Biochemist: The target is the EIF2a-like PKR inhibitor from Chordopoxvirinae: MSRKSDLAFCYVFPEIDELTKGIVILKNGELYVKLIDYGLDGFIVDYWNVNQERFEKIRKKLVGKVIKVKVIRTDKVKGYIDVRKVTSI

The starting nanobody, numbered sequentially rather than by an antibody scheme, is: EVQLVESGGGVVQPGGSLRLSCAASGFTVSEYTMYWYRQAAGIERELIARINSDGIILYVDSVKGRFTISRDNSENTMYLQMNSLRAEDTGLYYCAKATGLEPGPIDRIWGQGTLVTVSS

This is the structural model for those sequences.
């Protein structure tokens, strides 16, 4: 049995427009990022319109990698976080 | 008002086929990215397939080669043809419509679902 502070039992959501980092995961058929500072998963919106072949290449390239993302939407009631990948030129 | 109504679910034996329908009202199906999801008991909804406004399709690995997504603009309806069904395909099947430019789960409109049971 582990002990935690009262804050450890509350999920803190990122703010809209915040830049943060996470590890890319495949969750329920879709690409998410597990946000390092929050312990919550964000849906990566960037790839909603790619075809099968392109999606498989992106998945193979990114899953397991740490990426920087921008938080663009949240729904605290349902626990949803949507993020956009921040890409350097 | 945007509405999505799934139908065509039922009980089938392994190896069987079903065709699910997602009848849409309040919008034109071909103008938006449309999705099929399924939810087994005790599990979060999982993506099965999507088709965007350009007709670009994606399937997840577990259904690729067995399921076919399509749409019929004259009936304003999306379909999911499911062949070679397996017990693990059992679940509640939902269609969904994207909203906005970068649609995530927050921005999707969902139907009520149709139950598919694959059992001997």
């Amino acid at each position: 049995m582990s002990r935690k502070s009262d804050l450890a039992f509350c999920y803190v959501f990122p703010e809209i427009d915040e830049l943060t980092k996470g590890i890319v995961i495949l969750k329920n058929g879709e690409l998410y990022v597990k946000l390092i500072d929050y312990g919550l998963d964000g849906f990566i919106v960037d790839y909603w319109n790619v075809n099968q072949e392109r999606f498989e290449k992106i998945r193979k390239k990114l899953v397991g990698k740490v990426i920087k993302v921008k938080v663009i939407r949240t729904d605290k009631v349902k626990g949803y976080i949507d993020v956009r990948k921040v890409t350097s030129i | 008002e945007v509405q999505l109504v799934e139908s065509g679910g039922g009980v089938v034996q392994p190896g069987g086929s079903l065709r699910l329908s997602c009848a849409a009202s309040g919008f034109t199906v071909s103008e938006y990215t449309m999705y099929w999801y399924r939810q087994a008991a005790g599990i979060e909804r999982e993506l099965i397939a999507r088709i965007n406004s350009d007709g670009i399709i994606l399937y997840v690995d577990s259904v690729k080669g067995r399921f076919t997504i399509s749409r019929d603009n004259s009936e304003n309806t999306m379909y999911l043809q499911m062949n070679s069904l397996r017990a693990e395909d059992t679940g509640l099947y939902y269609c969904a419509k994207a909203t906005g430019l970068e649609p995530g789960p927050i921005d999707r409109i969902w139907g009520q679902g149709t139950l598919v049971t694959v059992s001997s």

Structural biologist: All the structures and binding changes here are computed predictions, not observations.

Biochemist: Binder Gly100 has no steady contact, while Glu102 touches target Val45, hydrogen-bonds through its backbone to Arg73 and pairs with Arg84. Is weaker binding predicted for G100R/E102S?

Structural biologist: Yes, much weaker binding is predicted, and no reliable binding arrangement emerges. Losing a salt bridge while adding positive charge near the target's arginines may be responsible.

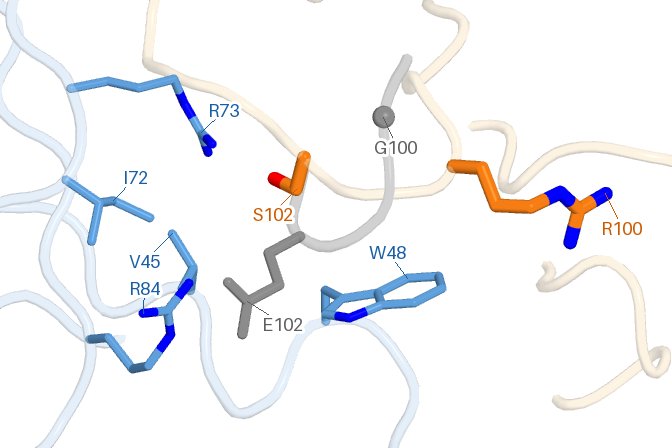
G100R/E102S overlaid on the parent's pose near target Val45, Arg73 and Arg84, with old side chains gray, new ones orange and target residues blue. The close-ups each come from a single predicted structure, whose polar contacts are dashed; the text counts only contacts that most of the models share.

Biochemist: Binder Pro105, in CDR3, rests against target Phe43 and Tyr80. Can you tell me whether P105I damages the interface?

Structural biologist: It likely benefits binding, so this becomes the parent. Isoleucine keeps both aromatic contacts and adds a backbone hydrogen bond to target Asp82, plausibly through the amide hydrogen that proline lacks.

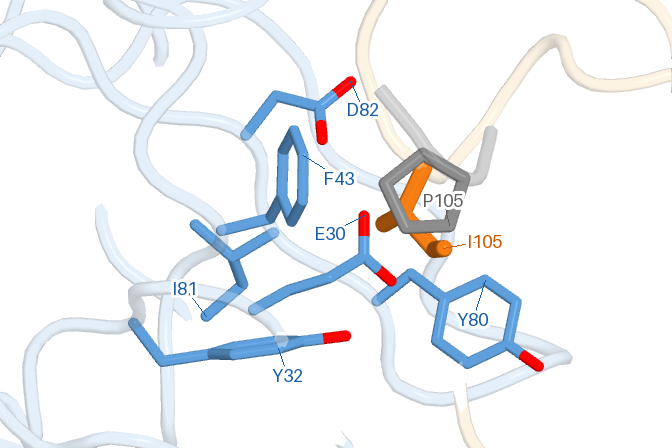
P105I beside target Phe43, Tyr80 and Asp82.

Biochemist: Binder Arg50, in CDR2, lies against target Trp48 and hydrogen-bonds to the backbone of Tyr47, Trp48 and Val50. True or false: R50S/I105H, which also replaces the new isoleucine, weakens predicted binding.

Structural biologist: True, it is predicted to become far weaker. Ser50 has no steady contact, while His105 keeps isoleucine's contacts and adds a hydrogen bond to target Tyr32. Either lost bulk at 50 or added polarity at 105 could be responsible.

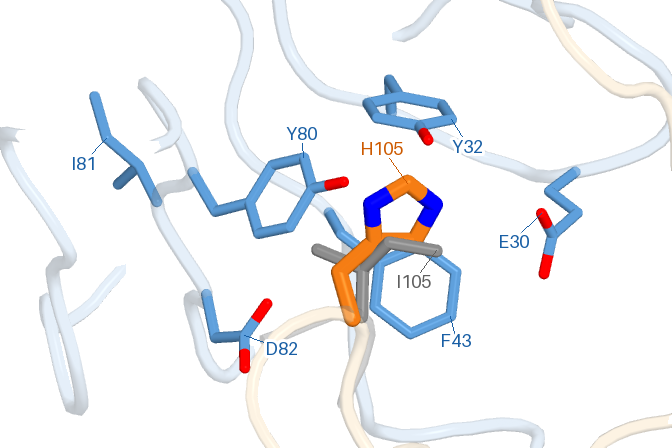
I105H among target Tyr32, Phe43, Tyr80 and Asp82.

Biochemist: Binder Glu102 pairs with target Arg84, and Gly104 grazes target Phe43, Val45, Arg73 and Asp82. If the parent acquires E102W/G104Y, which way does binding move?

Structural biologist: Sharply downward, most likely. The complex cannot be modelled with confidence. I suspect that two large rings crowd this loop, and tryptophan cannot replace the salt bridge.

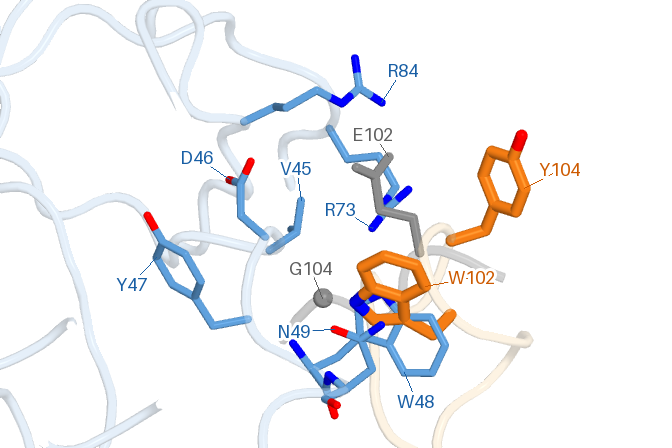
E102W/G104Y overlaid on the parent's pose near target Val45, Trp48, Arg73 and Arg84.

Biochemist: Binder Asp54, in CDR2, has no steady partner, and Leu101 only brushes target Trp48. If we introduce D54N/L101K, should we expect improvement?

Structural biologist: Yes, improvement is expected, and both carry forward. Binder Asn54 hydrogen-bonds to target Asn49, and binder Asn52 gains bonds to Asn49 and the Trp48 backbone. Lys101 remains peripheral. That polar network may explain the gain, though the substitutions arrive together.

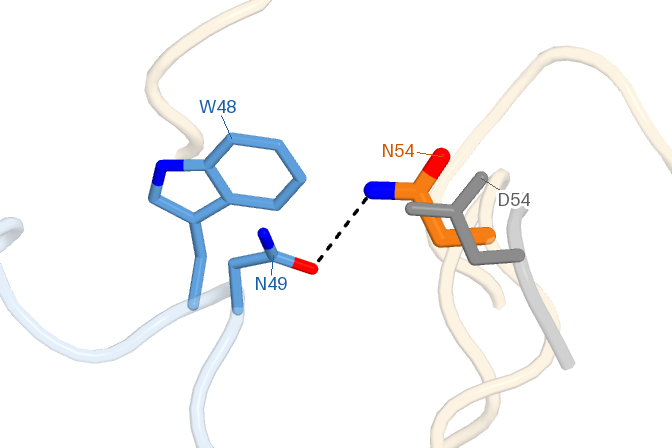
D54N beside target Trp48 and Asn49.

Biochemist: R50V/G104N replaces the binder's backbone-binding arginine and its lightly touching glycine. Is it true, as my colleague thinks, that this variant is expected to bind more poorly?

Structural biologist: Yes, far more poorly by prediction, with no dependable placement on the target. Valine may leave a gap, or asparagine may not fit where glycine does.

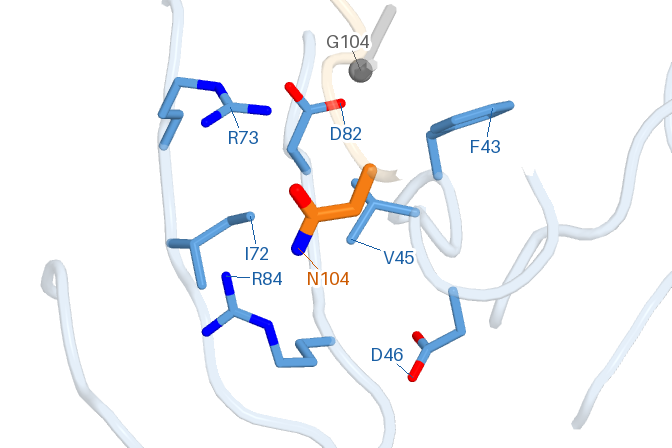
G104N overlaid on the parent's pose near target Phe43, Val45, Arg73 and Asp82.

Biochemist: Binder Asn52 hydrogen-bonds to target Trp48 and Asn49, and binder Pro103 leans on that tryptophan. Would the N52I/P103L variant be expected to bind less well?

Structural biologist: Yes, a large loss is anticipated. Both new side chains touch Trp48, but the hydrogen bonds from binder positions 52 and 54 disappear. Losing proline may also loosen CDR3.

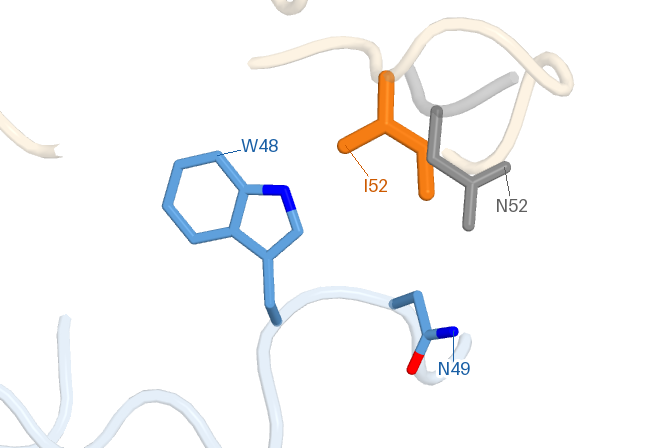
N52I beside target Trp48 and Asn49.

Biochemist: In CDR2, Leu58 contacts target Phe55, and the Tyr59 backbone bonds to target Gln52. Does L58F/Y59H damage the interface?

Structural biologist: Yes, binding likely suffers. Phe58 touches both target residues and His59 keeps the backbone bond, although binder Arg50 stops resting against target Trp48. The contacts don't clearly explain the decline.

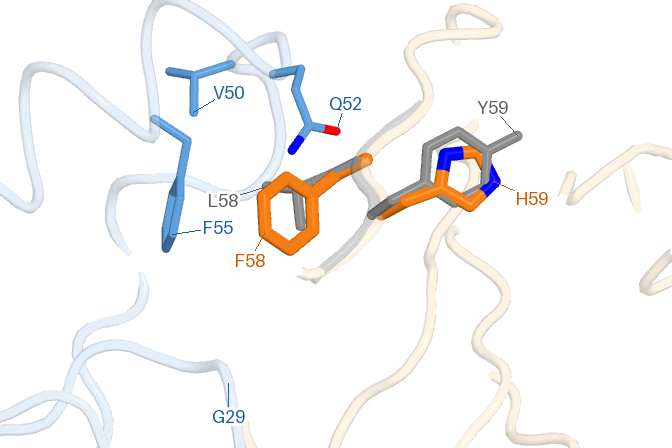
L58F/Y59H near target Gln52 and Phe55.

Biochemist: Binder Ile57 skims target Asn51 and Gln52, as Lys101 does target Trp48. True or false: I57T/K101L is predicted to make a weaker binder.

Structural biologist: False; predicted binding barely shifts, and the parent stays. Both positions remain marginal to the interface. Since restoring Leu101 seems harmless, D54N probably matters more in the earlier pair.

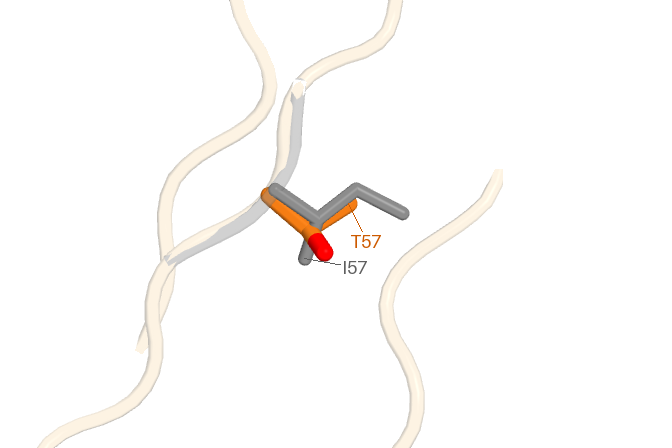
I57T, with no target residue close enough to draw.

Biochemist: Binder Ile105 sits on target Phe43 and Tyr80, while Ile106 nestles among target Arg73, Thr74, Asp75, Tyr80, Ile81 and Asp82. Where would I105R/I106L take binding?

Structural biologist: Steeply downward, most likely. Arg105 keeps its backbone bond but loses Phe43, Leu106 hardly reaches Tyr80, and several framework contacts go. Both sites may prefer compact hydrophobic side chains that branch near the backbone.

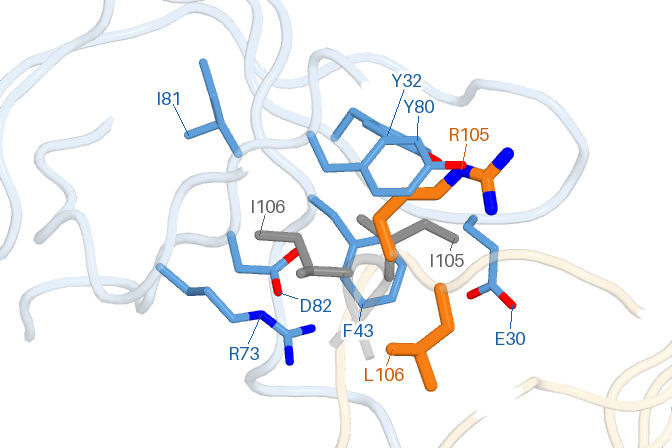
I105R/I106L among target Phe43, Arg73, Tyr80 and Asp82.

Biochemist: Take binder Leu58, on target Phe55, and that same nestled Ile106. Should we expect L58Y/I106V to improve the binder?

Structural biologist: Yes, expect improvement; this becomes the parent. Tyr58 contacts target Gln52 and Phe55 and hydrogen-bonds to Arg59. Val106 loses target Asp75 but gains a backbone bond to Asp82, perhaps because a smaller side chain lets the loop settle closer. Either substitution could supply the gain.

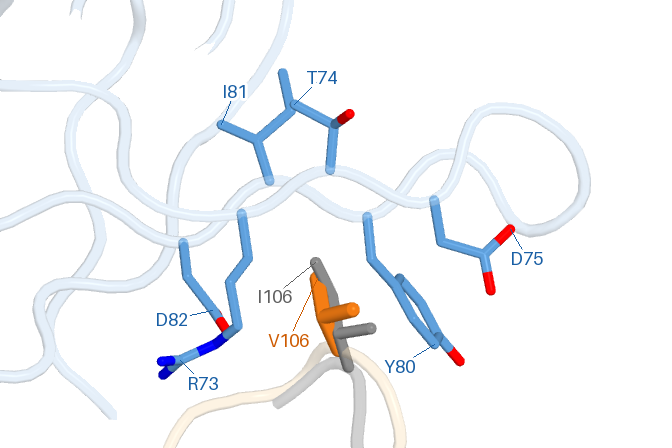
I106V among target Arg73, Thr74, Tyr80 and Asp82.

Biochemist: Binder Arg50 now bonds to the backbone of target Tyr47 and Trp48. My colleague thinks the R50F variant is predicted to bind more poorly. What is your opinion?

Structural biologist: Predicted binding is comparable, so the parent keeps arginine. Phenylalanine gives up those bonds but lies against Trp48, which may compensate. Arginine itself appears dispensable.

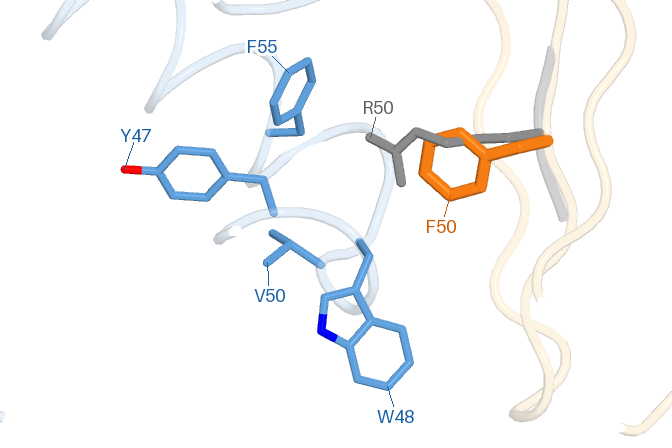
R50F near target Tyr47, Trp48 and Val50.

Biochemist: Binder Asn52 still bonds to target Asn49 and the Trp48 backbone. Would weaker binding be expected with N52D?

Structural biologist: No, comparable binding is expected, and the parent is unchanged. Asp52 only grazes Asn49, and binder Asn54 loses its bond there too. This network therefore seems less important than it looks, leaving the gain from D54N/L101K without a firm explanation.

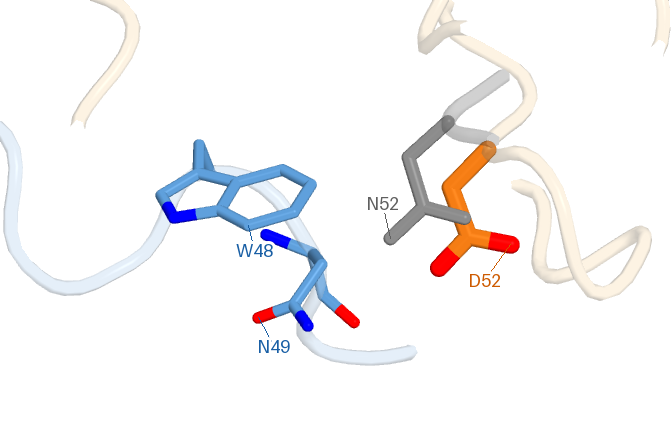
N52D beside target Trp48 and Asn49.

Biochemist: Binder Tyr58 engages target Gln52, Phe55 and Arg59, and Ile105 engages target Phe43, Tyr80 and Asp82. Can you tell me whether Y58L/I105S harms the interface?

Structural biologist: Binding likely suffers badly. Leu58 loses the Arg59 bond, and Ser105 loses both aromatic contacts and the backbone bond. Serine is probably too small and polar for that patch, though both changes may contribute.

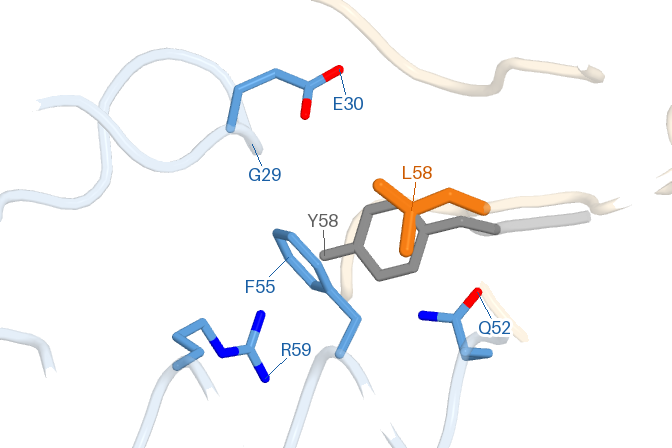
Y58L near target Gln52, Phe55 and Arg59.

Biochemist: True or false: N52L/I105P, replacing the binder's asparagine beside target Trp48 and Asn49 and that same isoleucine, weakens predicted binding.

Structural biologist: True, modelled binding is far weaker. Leu52 touches Asn49 without hydrogen bonding. Pro105 keeps both aromatic contacts but loses the bond to target Asp82. This reverses an earlier gain, so proline probably accounts for at least part of the drop.

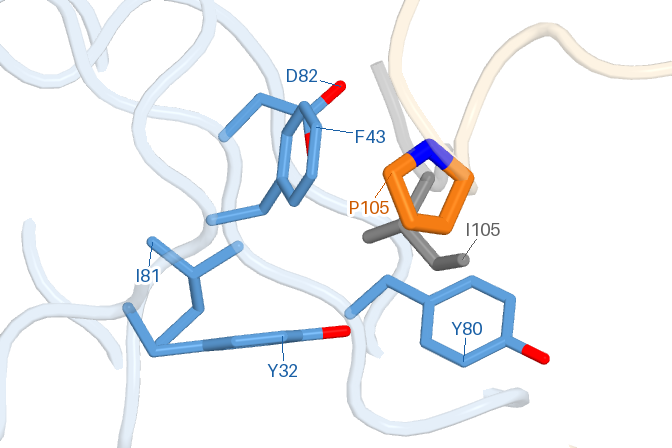
I105P beside target Phe43, Tyr80 and Asp82.

Biochemist: Suppose the parent acquires Y58L/I105P, at the positions bonded to target Arg59 and Asp82. Which direction would binding move?

Structural biologist: Far downward, most likely. Both bonds vanish, Pro105 retains only target Phe43, and some framework contacts with target Asn28 and Glu30 go. Binder Val106 apparently cannot make up for these losses.

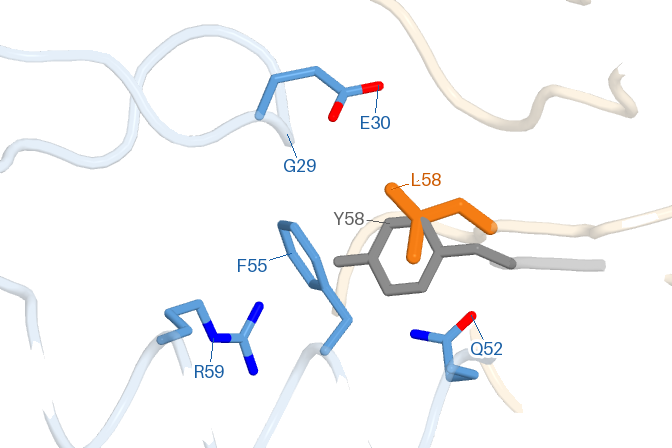
Y58L near target Glu30, Gln52, Phe55 and Arg59.

Biochemist: Which design comes out best overall?

Structural biologist: The one carrying D54N/L58Y/L101K/P105I/I106V. It has a confidently modelled interface and is predicted to bind far better than the start: EVQLVESGGGVVQPGGSLRLSCAASGFTVSEYTMYWYRQAAGIERELIARINSNGIIYYVDSVKGRFTISRDNSENTMYLQMNSLRAEDTGLYYCAKATGKEPGIVDRIWGQGTLVTVSS

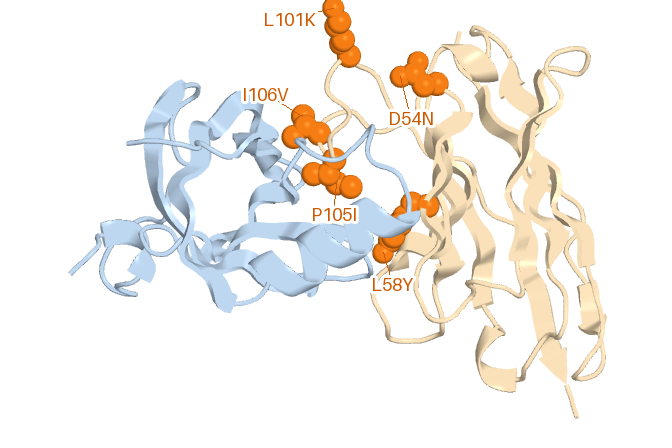
The final complex, with the target pale blue, the binder pale orange and side chains that differ from the start as orange spheres.

Biochemist: So what does this target want from a binder?

Structural biologist: The predictions favor a CDR3 that fits closely against the target's strands, with branched hydrophobic residues at binder positions 105 and 106 and backbones free to bond to target Asp82. Ile105, covering target Phe43 and Tyr80, has the clearest support. Val106 is favored together with Tyr58, whose ring meets the target's helix at Phe55 and whose hydroxyl can reach Arg59.

Around target Trp48, binder position 50 accepts arginine or phenylalanine, and 52 accepts asparagine or aspartate, while 57 and 101 seem permissive. The binder's framework adds contacts that no substitution tests, including Tyr37 with target Glu30, Asp61 with target Arg59 and Lys64 with target Glu56.

The predictions disfavor proline at binder position 105. With less certainty, because these substitutions come in pairs, they also argue against polar or charged residues at 105, leucine at 106, small residues at 50, aliphatic residues at 52, and disturbing the binder's Glu102, Pro103 and Gly104.